# Shaping a nanobody against an AlpA family regulator

The target was an AlpA family transcriptional regulator from an unclassified Janthinobacterium, possibly a single domain of it.

Target sequence: MSARISLLEKSAVTQRLGICERTLENLVKAQKFPRGLKLGKNIVWDEVAVEKWLANALEPQLNWSPPQRPRKSARFG

Starting nanobody: QVQLQESGGGLVQAGGSLRLSCAVSGSVGSIYRMGWYRQAPGKQREFVASIFSAGVTNYRDSVKGRFTISRDNAKNTVYLQMNSLKPEDTAVYYCNANLLRSGGGPGVDDYWGQGTQVTVSS

The predicted pose of the binder on its target:
């Protein structure tokens, strides 16, 4: 089993995150998003790394539930 | 025009297994994220599992270890293997897909299937 490497340029990252390039640059500067790899004149990111970042950022929202009436939904079956 | 087609729902006894499938067809662009949500009668729709195009996943805590999401990018199809099913898993399961927008604008377009019933009897 070999790892597949897929690299994303800045515009592909910002599209996936729904942010502008300035916001992405600020996140990287603040160490809140991984630095890109310089590849010639381009800066690129590993697609899995971007997906892991987003998955971690989404986790609280995806597991969130509205407050619900306390328990006692007793019933048969 | 994009269409999502779910299949694999049904009736199963507690402790049993089901495998859901969802195929995306039509004018399909780049499918960024696919997943499953469920809605039981009288409850709000809740997240179950999702998978990104490169294979990264999220799971609702209550299904971790029991459900496995997987994806076949060549077929634009997502699967949900549901093991150790419990009566509280009874719900209509909806497939969801997020597609990257043509032209490269930020954000994604969101699509939903019509749902497939899963009923787990005790």
């Amino acid at each position: 089993m070999s790892a597949r490497i897929s690299l994303l340029e800045k515009s592909a990252v910002t599209q996936r995150l729904g942010i502008c390039e300035r916001t992405l640059e600020n996140l990287v500067k603040a160490q809140k998003f991984p630095r890109g790899l310089k590849l010639g004149k381009n800066i690129v990111w590993d697609e899995v790394a971007v997906e892991k970042w987003l998955a971690n950022a989404l986790e609280p929202q995806l597991n969130w539930s509205p407050p619900q009436r306390p328990r006692k939904s007793a019933r048969f079956g | 025009q994009v269409q999502l087609q779910e299949s694999g729902g049904g009736l199963v006894q507690a402790g049993g297994s089901l495998r859901l499938s969802c195929a995306v067809s039509g004018s399909v662009g780049s499918i960024y994220r696919m997943g499953w949500y469920r809605q039981a009668p009288g409850k709000q729709r809740e997240f179950v599992a999702s998978i990104f195009s490169a294979g990264v996943t999220n799971y609702r805590d209550s299904v971790k270890g029991r459900f496995t999401i997987s994806r076949d990018n060549a077929k634009n199809t997502v699967y949900l293997q549901m093991n150790s099913l419990k009566p509280e898993d009874t719900a209509v399961y909806y497939c969801n897909a997020n597609l990257l927008r043509s032209g490269g604008g930020p954000g994604v377009d969101d699509y939903w299937g019509q749902g497939t019933q899963v009923t787990v009897s005790s």

The site was mostly helical, comprising target Q15 and R16 and a stretch from E47 to N63, where glutamates lay among hydrophobic residues. All structures and outcomes here were computed, and experiments might tell a different story. Numbering runs sequentially along each chain, without an antibody scheme, and every mutation was in the binder.

## CDR1 and the patch at R16 and L54

The first step combined Y32F and A54S. Y32 had packed on target R16 and L54, while A54, in CDR2, had packed on target E47 and bonded to E51 through its backbone. The pair greatly hurt predicted binding. F32 kept its contacts and added target E51. S54 hydrogen-bonded to E51 but left E47, possibly a poor trade.

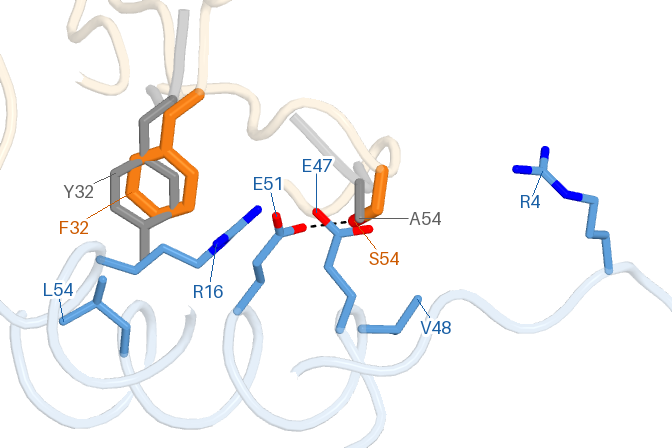
Y32F and A54S near target R16, E47, E51 and L54, with old side chains gray, new ones orange and target residues blue. Each close-up shows one of several predicted models, with close polar atoms joined by dashes; a bond that most other predictions lack is treated as absent in the text.

Next came Y32P, N58V and G104Q. Besides Y32, these replaced N58, which had hydrogen-bonded to target A55 and E59 and packed on L62, and G104, which had grazed target Q15. The variant likely ranked far below the starting design. P32 scarcely reached target R16, V58 could not form asparagine's side-chain bonds, and CDR3 lost several contacts with target Q15.

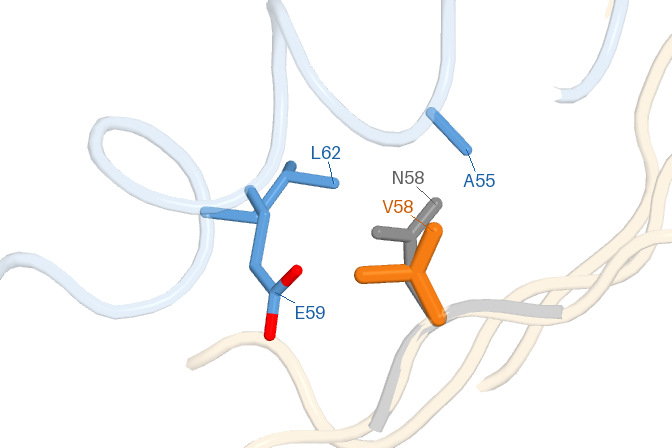
N58V beside target A55, E59 and L62.

Y32L, R101P and D110N replaced the same tyrosine, an arginine whose backbone bonded to target Q15, and an aspartate with no lasting contact. Predicted affinity fell sharply. The complex could not be modelled reliably, leaving the cause open.

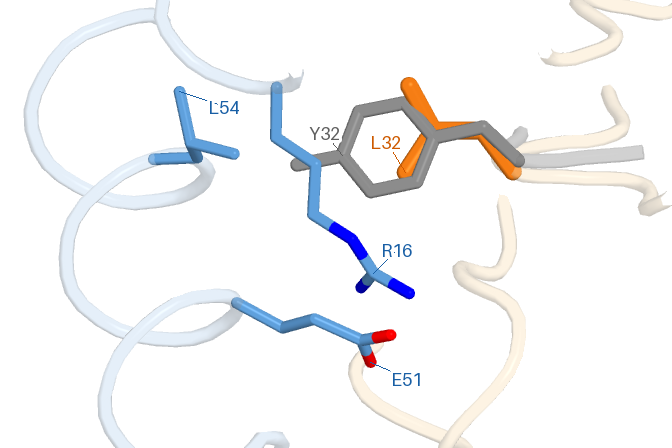
Y32L beside target R16, E51 and L54.

## CDR3 and its neighbors around Q15

Consider Y32F with P106G and V108R. Y32 had rested on target R16 and L54, P106 on target G18, and V108 on nothing consistently. This set helped predicted binding and was carried forward. F32 kept both contacts, R108 packed on target R16, and G107 made a new backbone bond to target Q15 as G105 lost one. Flexible glycine may have let the loop resettle, although no mutation was tested alone.

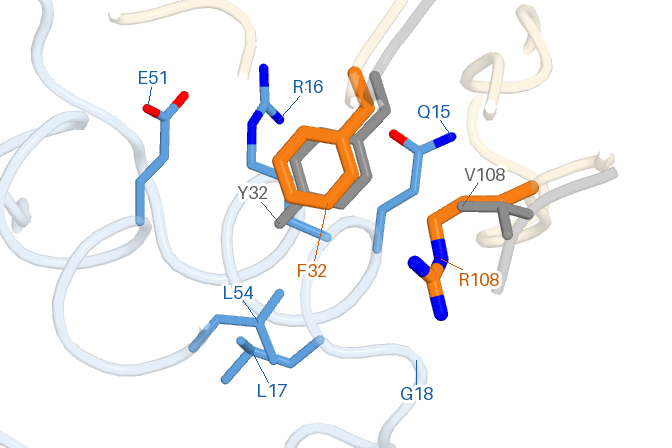
Y32F and V108R near target Q15, R16 and L54.

F32E, G106S and R108L altered those same positions, where F32 and R108 had packed on target R16 and G106 had brushed Q15. The binder likely ranked far below the best design so far. E32 formed a salt bridge with target R16 but left L54 and approached the like-charged E51, which plausibly outweighed the gain. L108 hardly met target R16, and G107's new bond disappeared.

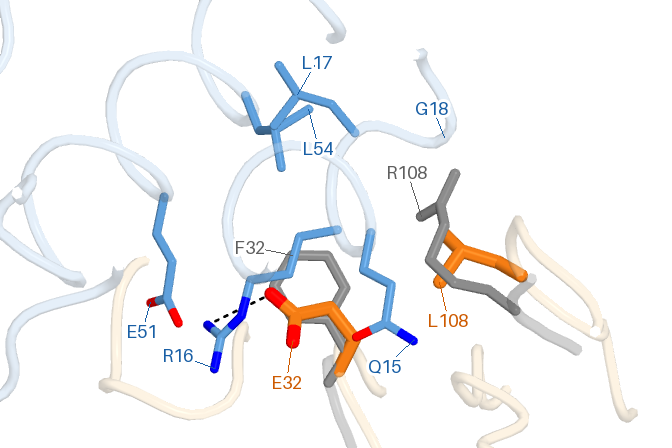
F32E and R108L near target R16, E51 and L54.

F32W, V56R and R101Y enlarged the ring on target R16 and L54, replaced a valine packed on target E51 and K52, and changed a residue backbone-bonded to target Q15. Modelled affinity dropped steeply. No dependable pose emerged, so crowding was only a guess.

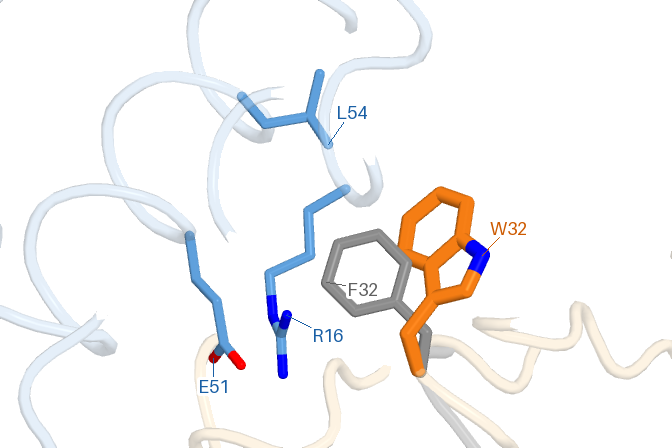
F32W, laid onto the earlier design's pose, near target R16, E51 and L54.

Among I31V, R101G and D110P, only R101 had held a steady contact, its backbone bond to target Q15. The step hurt predicted binding. G101 merely skimmed that glutamine, and G107 lost its bond too. Glycine and proline alter backbone preferences, so the loop may have been reshaped.

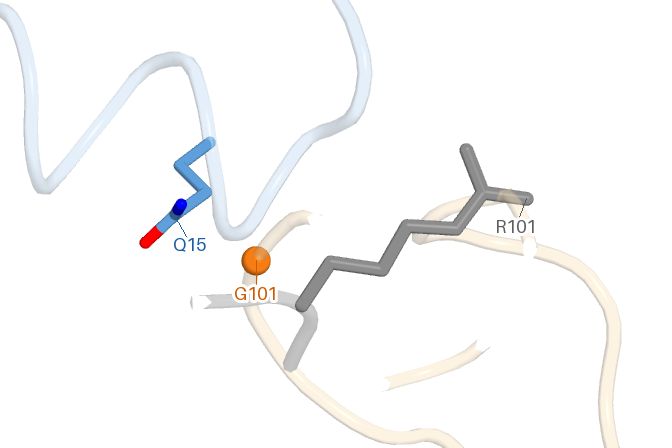
R101G beside target Q15.

## Side chains facing the target helices

The next step made F52G, Y59F and G107A. F52 had covered target E51, L54 and A55, Y59 had grazed target E59 and N63, and G107 had bonded to target Q15. The variant likely ranked far below the best design so far. F59 behaved as before, but G52 scarcely touched the target and A107 lost contact. New CDR2 contacts with target E51 apparently could not replace the missing ring and bond.

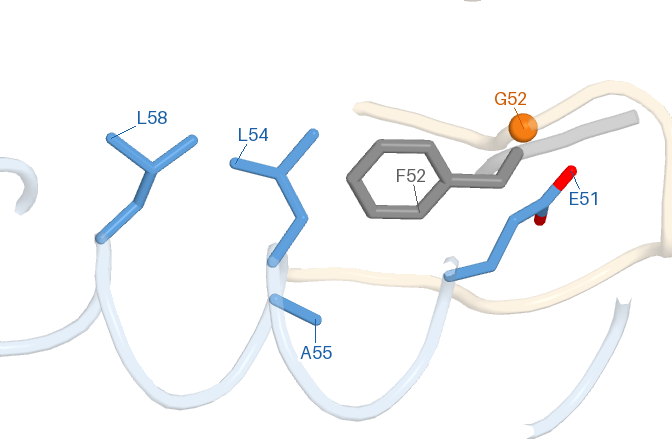
F52G facing target E51, L54 and A55.

F32Y and L100F changed residues packed on target R16, with F32 also on L54 and L100 also on Q15. Predicted affinity fell. F100 kept leucine's contacts, but Y32 disengaged and G107 lost its bond to target Q15. The added hydroxyl or larger ring may have disturbed their shared patch.

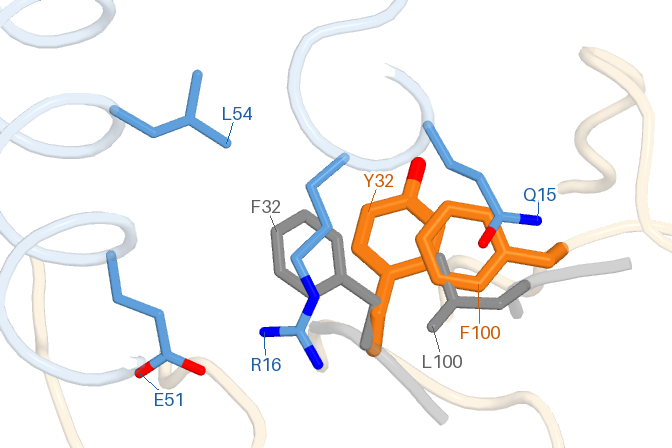
L100F and F32Y near target Q15, R16 and L54.

Now take F32L, R101P and G106P, replacing the ring on target R16 and L54, a residue backbone-bonded to target Q15, and a glycine grazing Q15. Together they weakened predicted binding. L32 reached only target R16. P101 preserved its backbone bond, showing that this contact did not require arginine, but G107's was lost, perhaps because the loop stiffened.

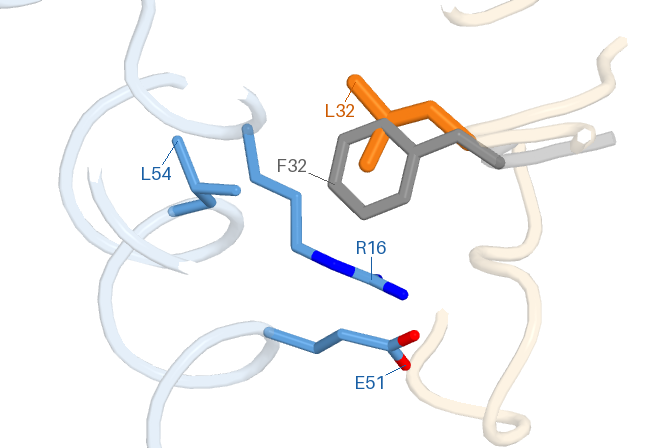
F32L beside target R16, E51 and L54.

L100Y and G106H put rings where leucine had packed on target Q15 and R16 and glycine had brushed Q15. The binder likely ranked below the best design so far. Y100 retained the packing and H106 found no steady partner, while F32 left target L54 and G107 lost its bond. Extra bulk may have displaced these neighbors.

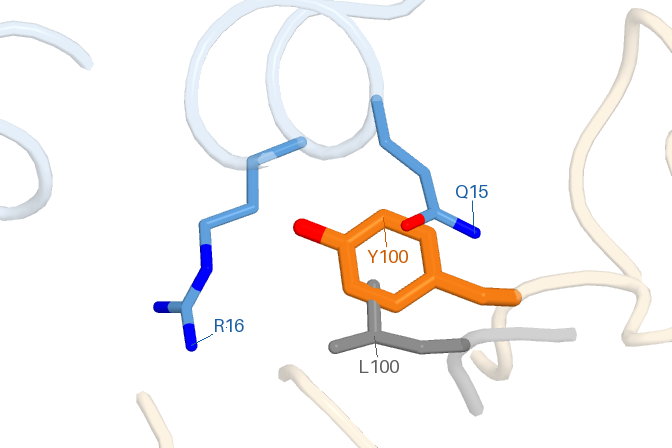
L100Y beside target Q15 and R16.

F32E, F52K and R108N replaced both rings on target L54 and the arginine on target R16. Computed affinity fell a long way. No reliable pose was found, though placing charges against a leucine was a plausible cause.

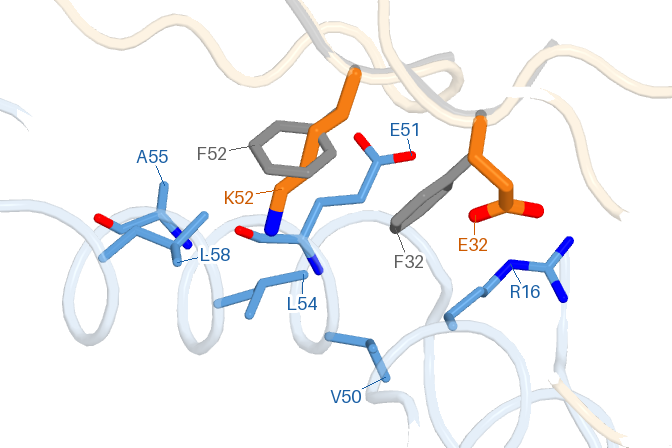
F52K and F32E, laid onto the earlier design's pose, near target R16, E51 and L54.

## CDR2 and the acidic edge

Consider F52Y, T57V and L100A. F52 had packed on target E51, L54 and A55, T57 had grazed A55, and L100 had packed on target Q15 and R16. The combination badly hurt predicted binding. Y52 kept the ring's contacts, but A100 hardly reached the target and the pose shifted. F32 left target L54, and N58 and K64 both lost target E59. Leucine may have braced the original orientation.

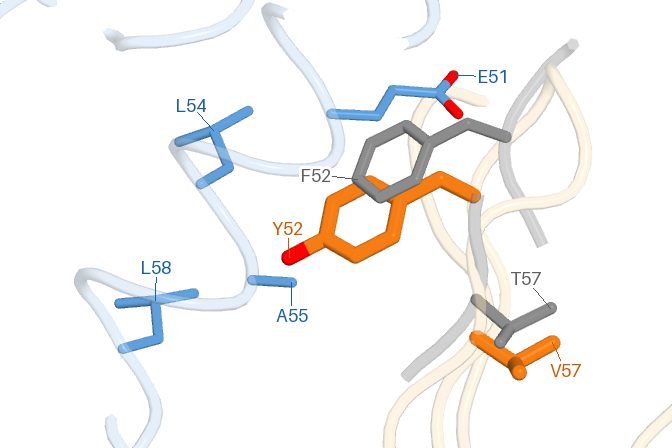
F52Y and T57V near target E51, L54 and A55.

F32Y returned with V56I, altering the ring on target R16 and L54 and the valine on target E51 and K52. The variant likely ranked far below the best design so far. I56 added target V48, yet Y32 only grazed R16. Tyrosine again seemed a poorer fit, although the contacts did not explain the size of the loss.

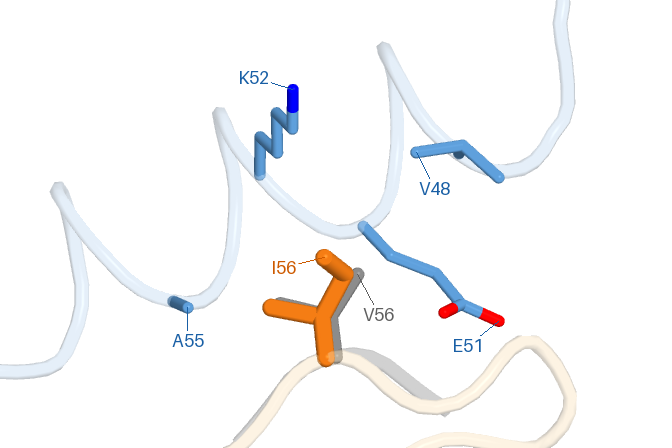
V56I beside target V48, E51 and K52.

R33L and S53A replaced an arginine that brushed target L62 and a serine hydrogen-bonded to target E47 and E51. Predicted affinity dropped sharply. L33 made no steady contact, A53 kept only a backbone bond, and N58 lost its bond to target E59. Removing a hydroxyl and a positive charge probably suited this acidic surface poorly.

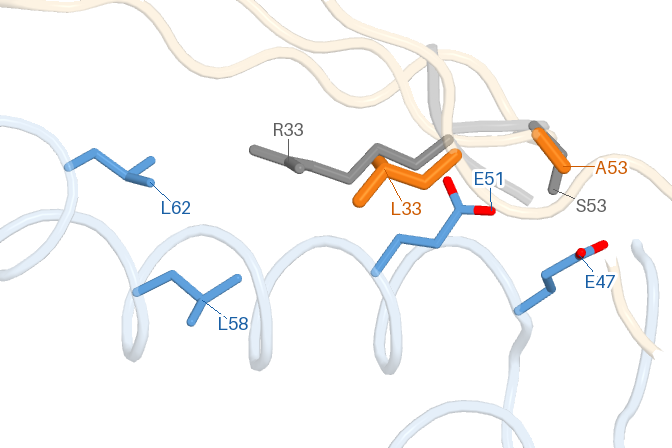
S53A and R33L near target E47, E51 and L62.

A54K and R108Q changed an alanine that packed on target E47 and V48 and backbone-bonded to E51, and the arginine on target R16. The pair helped predicted binding and was kept. K54 extended its packing to target E51, and Q108 hydrogen-bonded to the backbones of target Q15 and R16, although S53 lost its bond to E47. Lysine may have complemented the glutamates, while glutamine removed a like charge beside R16, but their contributions were not separated.

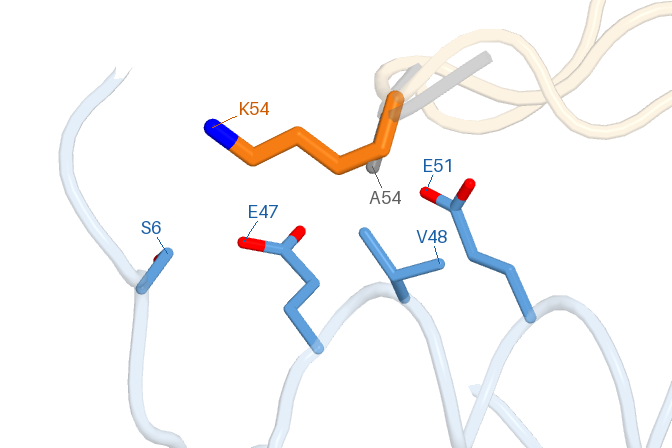
A54K beside target E47, V48 and E51.

## What the target wants

The best design overall carried Y32F, A54K, P106G and V108Q. It was predicted to bind far better than the start, with a confidently modelled interface.

Final nanobody: QVQLQESGGGLVQAGGSLRLSCAVSGSVGSIFRMGWYRQAPGKQREFVASIFSKGVTNYRDSVKGRFTISRDNAKNTVYLQMNSLKPEDTAVYYCNANLLRSGGGGGQDDYWGQGTQVTVSS

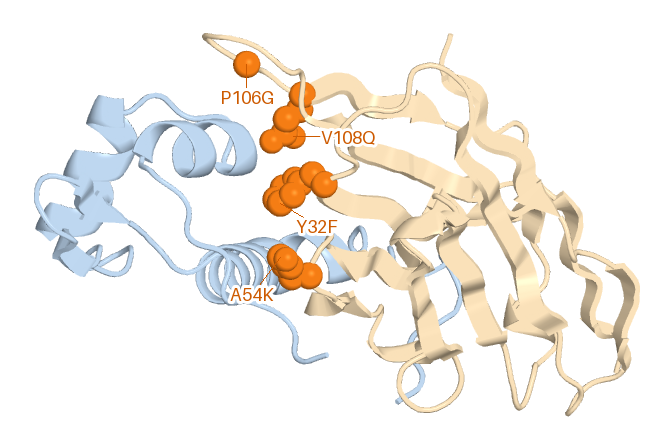
The final complex, with the target pale blue, the binder pale orange and side chains differing from the start as orange spheres.

The predictions favored phenylalanines at binder positions 32 and 52 over target L54, with hydrophobic support from F47 on target L62 and V56 on E51 and K52. Along the acidic edge they favored hydrogen-bond donors and positive charge: binder S53 and K54 near target E51, and N58 and K64 at target E59. Around target Q15 and R16 they favored binder L100, glycines at 106 and 107, backbone bonds from 101 and 107, and a neutral amide at 108.

Designs were predicted to fare worse when they shrank or charged the two central rings, resized L100, stripped polar side chains from 53 or 58, or replaced the glycine at 106 or 107. Because mutations always came in groups, each of these preferences remains an inference.